Shaping an antibody to a bacterial hydrolase

The antibody in this example covers a patch of beta strands and adjoining loops on a bacterial 1,4-dihydroxy-2-naphthoyl-CoA hydrolase. Arginines and acidic residues lie among nonpolar side chains on this surface, beside a small glycine-rich turn.

The target sequence is: MTGRPLPWTGPFQDLLGYAGRVEADGAVVLELDVGERHVNQYGVAHGGITLTLLDAAGGLAALVAADAPERVATISMATNFVRGVMPGRVRAVGRVEHMGGTVAHTRMELFDAGGRLLAEAQGAYRLFRRRDAGDGGSPAP

The starting heavy and light variable domains are: VH: QVQLQQSGTELVMPGASVKMSCKASGYSFTNSVIHWVKQRPGQGLEWIGSIIVKYGLTSHNEKFKGKATLTVDESSSTAYMQLSSLTSEDSAVYFCSRLDTTGNDEEYWGQGTSVTVSS VL: DIVLTQSPAILSVSPGERVSFSCRASQNINIRLHWYQQRTNESPRLIIKYASTLASGIPSRFSGSGSGTDFTLSINSVESEDIADYYCQQIFTSSLTFGGGTKLELK

Predicted complex (target, then binder):
């Protein structure tokens, strides 16, 4: 089953080259073909690539799950780097574990093409709701 | 200990469907990726697809899209593969394998399910 | 899809001999290649992961090497229990593929 595409999220996505979708159950899947532009001098992806994919998967999962949100922002992320990320196809998956009123708690995992775990993380994301302009900070109805 | 027990031999008619099972025991089934592999008599291995159990997330060899449907039942720690619209080309042994996603990188294989499509 | 070409189709050796299996990929797959052993009437077994890493429980007489497009599996002293079919598998793309296999026989 193929989920619906995620909207474009900005030029950093274009710079890195990942694309994503949301599955029917709300999980977010991001995919990247790790190539020469992502690796260090040893042929391993920079840890920042891994962190970016996990953070994006978690934040997008929070955004998709939230009721009428304007945007989300990362509060925190705790990551375990399990295995070096070598060139090849990778998939990051993010899912909300707990949805609070203003904070979503998420879990994210990064896999290689064969399904072996490369990294895992837990995250917390602040939810920002749309506001009516200029009304002195009252919550949107 | 970790084991994968596959369902028994199937003798089926052309045009029918068959659903085979792959029951896991041992470690957490949720932290698994299940792969399915076809092997026709006297021939090599052919990857059918996989499912990341925790997310129900599948990938398929393009050749098997529409032919093979992969599902899981976490409550019984069982993965399933359904083959539809069977022909003689589907007569083969079908293996499941389990990759543990917790980072120990262990891989376990089932004993195979033999499917024979009679004409 | 990435095509993996294994050669030769059959290797015939005497016990104690060194043997090498070849796998060539149709494109650069870095080290994203596994090797499997399958004895007659048995399920496949992972023996080498990521081109060169020995899988758990596999005898040290097995080794793997290579990167990019050319990969080699070696057994430095063949034993009778090593008689089997050997397959390479790529895990570089989402559509995984196996090579056609090489049969190891005793003379």
């Amino acid at each position: 089953m193929t989920g619906r595409p995620l909207p474009w999220t900005g030029p950093f996505q274009d710079l890195l080259g990942y694309a994503g979708r949301v599955e029917a159950d709300g999980a977010v899947v991001l995919e990247l073909d790790v190539g020469e532009r992502h690796v260090n001098q040893y042929g391993v992806a920079h840890g920042g690539i891994t962190l970016t994919l996990l953070d994006a998967a978690g934040g997008l999962a929070a955004l998709v799950a939230a009721d009428a949100p304007e945007r989300v922002a990362t509060i925190s992320m705790a990551t375990n780097f399990v295995r070096g990320v070598m060139p090849g196809r990778v998939r990051a998956v993010g899912r909300v574990e707990h949805m609070g009123g203003t904070v979503a708690h998420t879990r994210m995992e990064l896999f290689d093409a064969g399904g072996r775990l490369l990294a895992e993380a837990q995250g917390a994301y602040r939810l920002f709701r749309r506001r009516d302009a200029g009304d002195g900070g009252s919550p949107a109805p | 200990q970790v084991q994968l027990q596959q369902s028994g031999t199937e003798l089926v008619m052309p045009g029918a469907s068959v659903k085979m099972s792959c029951k896991a025991s041992g470690y957490s089934f949720t932290n698994s990726v299940i792969h399915w592999v076809k092997q026709r008599p006297g021939q090599g291995l052919e990857w059918i697809g996989s499912i990341i159990v925790k997310y129900g997330l599948t990938s398929h060899n393009e050749k098997f899209k529409g032919k093979a449907t992969l599902t899981v039942d976490e409550s019984s720690s069982t993965a399933y593969m359904q083959l539809s619209s069977l022909t003689s080309e589907d007569s083969a042994v079908y293996f499941c394998s389990r990759l543990d996603t917790t980072g120990n990188d262990e891989e376990y294989w089932g004993q195979g399910t033999s499917v024979t499509v009679s004409s | 899809d990435i095509v993996l070409t294994q050669s030769p189709a059959i290797l015939s050796v005497s016990p104690g001999e060194r043997v090498s299996f070849s796998c060539r990929a149709s494109q650069n797959i870095n080290i994203r290649l596994h090797w499997y052993q399958q004895r007659t009437n048995e399920s496949p077994r992972l023996i080498i992961k990521y081109a060169s890493t020995l899988a758990s429980g596999i005898p040290s007489r097995f080794s793997g090497s290579g990167s990019g497009t050319d990969f080699t599996l070696s057994i430095n002293s063949v034993e009778s229990e090593d008689i089997a079919d050997y397959y390479c598998q790529q895990i570089f793309t989402s559509s995984l593929t196996f090579g056609g296999g090489t049969k190891l026989e005793l003379k």

Residues are numbered sequentially along each chain, and antibody positions are marked heavy or light. All structures are computer models, and the binding effects estimated from them have not been tested by experiment. Each step alters the incumbent, the best design so far, and is judged against it.

The first step makes two swaps in CDR-H3, heavy T102R and G103I. The threonine only grazes target L117, while the glycine backbone hydrogen-bonds to target R83. The pair is predicted to bind better and becomes the incumbent. Heavy R102 forms salt bridges with target E109 and E120 and rests against L117, whereas heavy I103 makes no lasting contact. Pairing with the two glutamates plausibly explains the gain, though neither swap is tried alone.

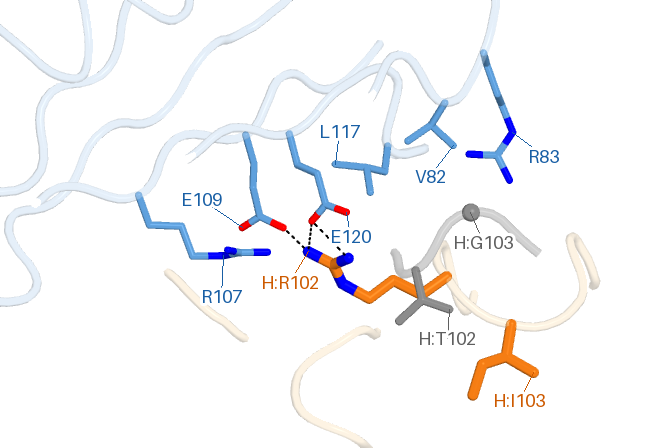
Heavy T102R and G103I near target R83, E109, L117 and E120, with old side chains gray, new ones orange and target residues blue. The close-ups each come from a single predicted structure, whose polar contacts are dashed; only those that persist from model to model count as bonds in the text.

Next comes light R32L in CDR-L1. The arginine lies against target M86, hydrogen-bonds to the backbone of M86 and P87, and forms a salt bridge with D112. Predicted binding is far better, and the swap is kept. Leucine retains only the M86 contact, while heavy E107 regains a salt bridge to target R116 that was lost in the first step. Perhaps the arginine's polar bonds do not repay the cost of confining a long, charged side chain here.

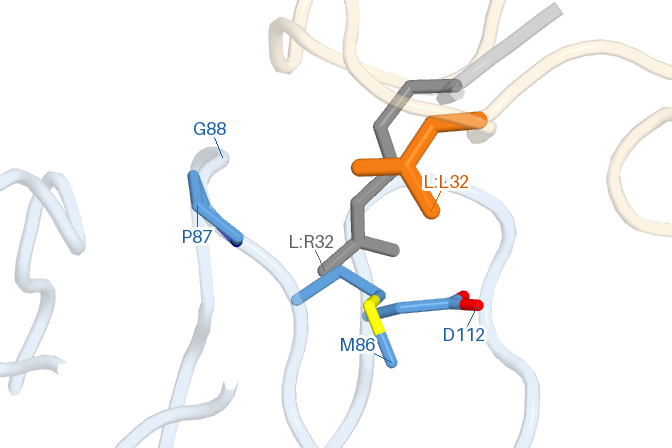
Light R32L beside target M86, P87, G88 and D112.

Heavy L57F changes a CDR-H2 leucine that rests on target E23 and V29. This design is predicted to bind far worse, so the leucine stays. Phenylalanine touches only V29, which suggests that a rigid ring fits these strands less well than a branched chain.

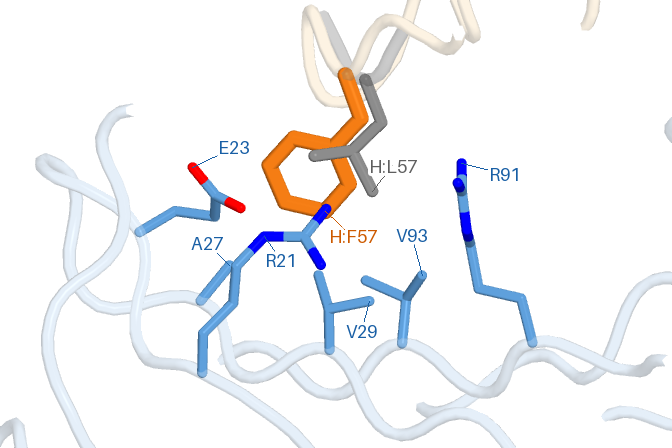
Heavy L57F among target E23, V29, R91 and V93.

In CDR-H3, heavy T101Y replaces a threonine that contacts target F111. The model predicts better binding, and this design takes over as the incumbent. Tyrosine reaches both F111 and L117, and neighboring heavy R102 recovers its own contact with L117. The larger ring probably covers more of this nonpolar patch.

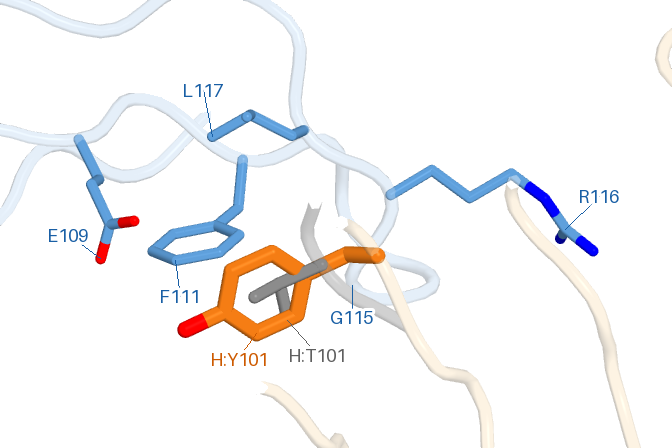
Heavy T101Y beside target F111 and L117.

The following step is heavy D105Y, at an aspartate that forms salt bridges with target R83 and R116. It is predicted to bind far worse and is dropped. The tyrosine merely brushes target V82 and R83. A neutral ring cannot balance the two arginines, so the lost charge is the likely cause.

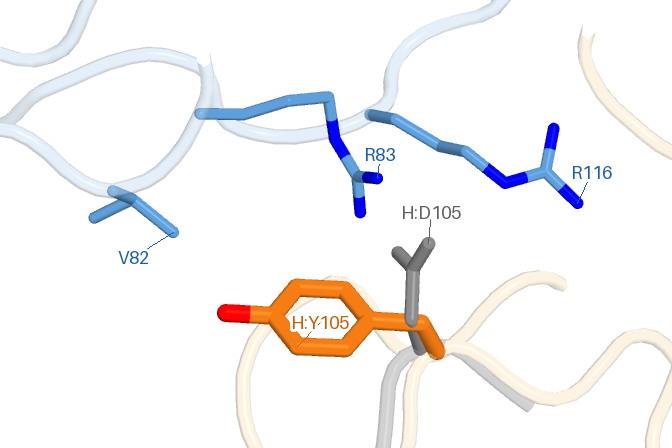
Heavy D105Y near target V82, R83 and R116.

Heavy I52L and light Y50R are then made together. The isoleucine sits on target F111, and the tyrosine, in CDR-L2, lies against R83 and R116 and hydrogen-bonds to D112. Far worse binding is predicted, and the incumbent stands. The antibody adopts a different pose, with heavy L52 on target A24 and G26, and light R50 against R107 and paired with E109. An arginine may be unwelcome beside R83 and R116, but the two swaps cannot be judged separately.

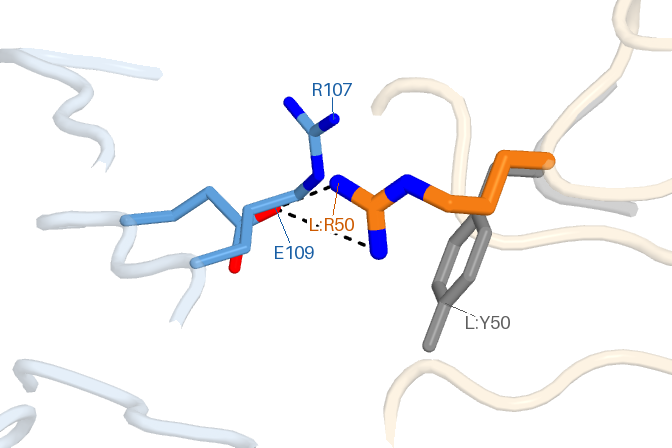
Light Y50R near target R107 and E109, with the old binder superimposed on the new pose.

Another step combines heavy L57A and S59T. In the incumbent, the leucine touches target V29 and R91, and the serine hydrogen-bonds to R91. The combination is predicted to bind worse and is set aside. Threonine preserves the hydrogen bond, but alanine scarcely reaches target E23 and V29. Taken with the phenylalanine result, this suggests that heavy position 57 suits a medium-sized side chain, although the threonine may share the blame.

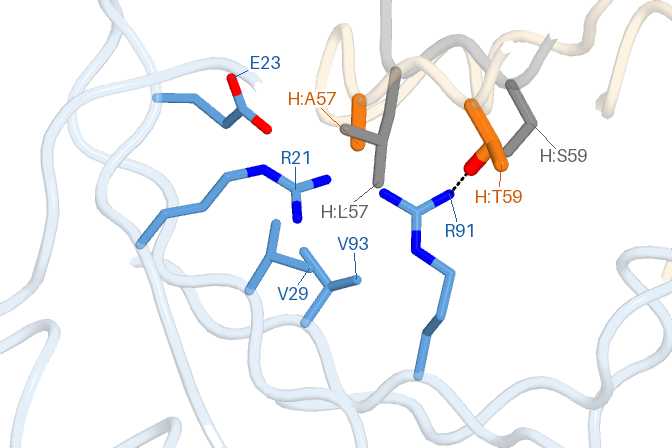
Heavy L57A and S59T near target E23, V29 and R91.

Heavy K54M alters a CDR-H2 lysine that has a salt bridge to target E109 and a backbone hydrogen bond with R95. The prediction is far worse binding, so the lysine remains. Methionine keeps the backbone bond and leans on target R107, but offers E109 no charge. The salt bridge appears to be worth more than the added packing.

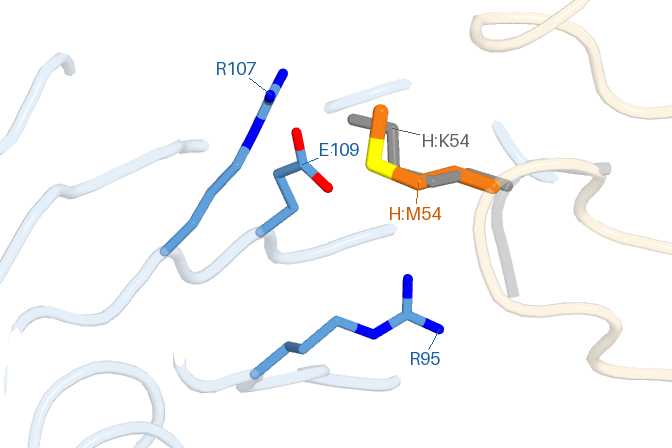
Heavy K54M among target R95, R107 and E109.

In CDR-L3, light L96F enlarges a leucine that touches target A113. This variant is also predicted to bind far worse and is discarded. The ring contacts both A113 and G114, while heavy H35 loses its packing against G114. Phenylalanine may crowd the turn and disturb the fit of other residues around it.

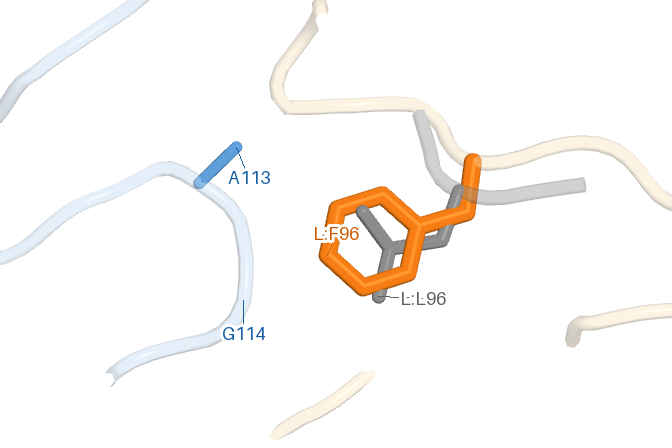
Heavy L96F's counterpart position on the light chain is drawn here as light L96F, beside target A113 and G114.

Heavy L99Q changes a CDR-H3 leucine lying against target G115 and R116. Binding is predicted to be worse, and the incumbent is unchanged. Glutamine hydrogen-bonds to R116 and the G114 backbone and still lies against R116, but leaves G115. Burying an amide means stripping away water, a cost these new bonds may not cover.

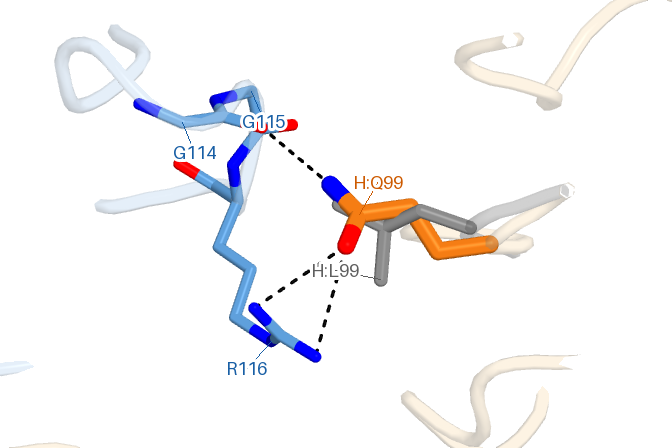
Heavy L99Q beside target G114, G115 and R116.

Light I91T and L96H together replace the CDR-L3 residues that rest on target G114 and A113, respectively. The pair is predicted to bind far worse and is not kept. Threonine still touches G114 and histidine hydrogen-bonds to the A113 backbone, but heavy D105 and E107 both lose their salt bridges to target R116. Either swap could be responsible, though aliphatic side chains seem to seat this turn better.

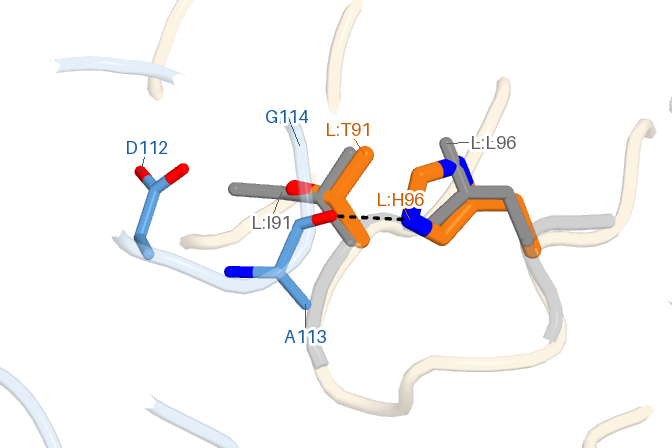
Light I91T and L96H around target D112, A113 and G114.

Light L32H revisits the leucine that now contacts target M86. Predicted binding is about the same, and leucine is retained. Histidine trades the M86 contact for a hydrogen bond to the P87 backbone. Both residues are shorter than the original arginine and largely uncharged, which may matter more than the particular contact they make.

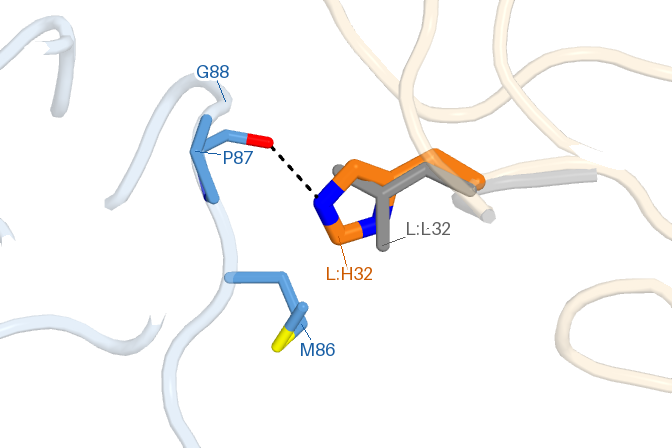
Light L32H near target M86, P87 and G88.

Heavy Y55F is then paired with heavy S59T. The tyrosine lies across target V93, R95 and F111 and hydrogen-bonds to E109, while the serine bonds to R91. The design is predicted to bind far worse and is rejected. Phenylalanine keeps the packing and threonine keeps the R91 bond, but the hydrogen bond to E109 is gone. The missing hydroxyl is the likelier cause, although S59T is never tested alone.

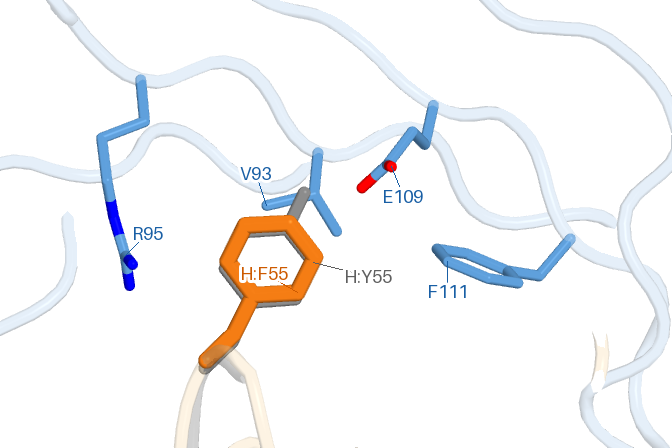
Heavy Y55F among target V93, R95, E109 and F111.

Light I31L exchanges a CDR-L1 isoleucine that touches target M86. The swap leaves predicted binding essentially unchanged and is not adopted. Leucine makes the same contact, so either branching pattern seems to serve.

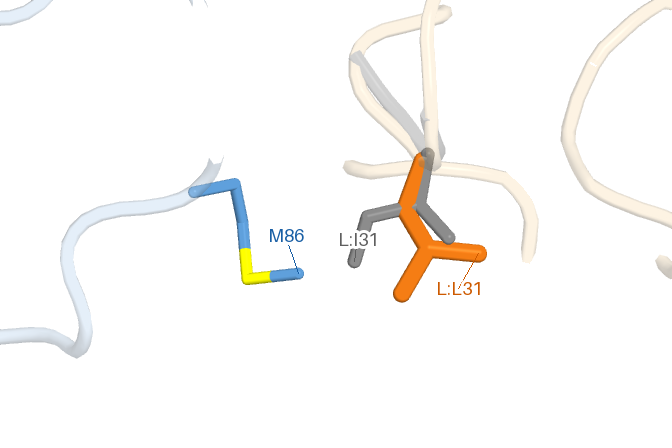
Light I31L beside target M86.

The best design is therefore the incumbent from the fourth step, carrying heavy T101Y, T102R and G103I and light R32L. Its modeled interface is confident, and it is predicted to bind far better than the starting antibody.

Its sequences are: VH: QVQLQQSGTELVMPGASVKMSCKASGYSFTNSVIHWVKQRPGQGLEWIGSIIVKYGLTSHNEKFKGKATLTVDESSSTAYMQLSSLTSEDSAVYFCSRLDYRINDEEYWGQGTSVTVSS VL: DIVLTQSPAILSVSPGERVSFSCRASQNINILLHWYQQRTNESPRLIIKYASTLASGIPSRFSGSGSGTDFTLSINSVESEDIADYYCQQIFTSSLTFGGGTKLELK

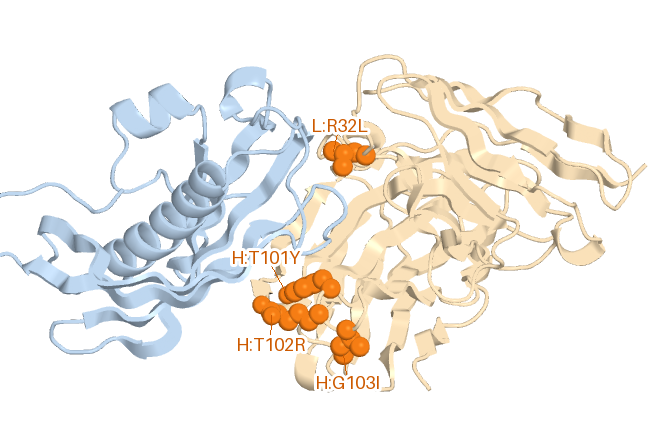
The final complex, with the target pale blue, the antibody pale orange and the side chains that differ from the start shown as orange spheres.

Against this target, the predictions favor charges placed opposite their partners: heavy K54 and R102 at the acidic site formed by target E109 and E120, and heavy D105, supported by E107, at target R83 and R116. They favor tyrosines around target F111, with heavy Y101 extending to L117 and heavy Y55 offering its hydroxyl to E109. Medium-sized aliphatic residues suit target V29, met by heavy L57, and the A113 to G115 turn, held by heavy L99 and light I91 and L96. Near target M86, light position 32 accepts leucine or histidine, and light position 31 either isoleucine or leucine.

The predictions argue against arginine at light 32, phenylalanine at heavy 57 or light 96, and removing the charge at heavy 54 or 105. Polar replacements around the glycine-rich turn also fare poorly in the models, even when they add hydrogen bonds.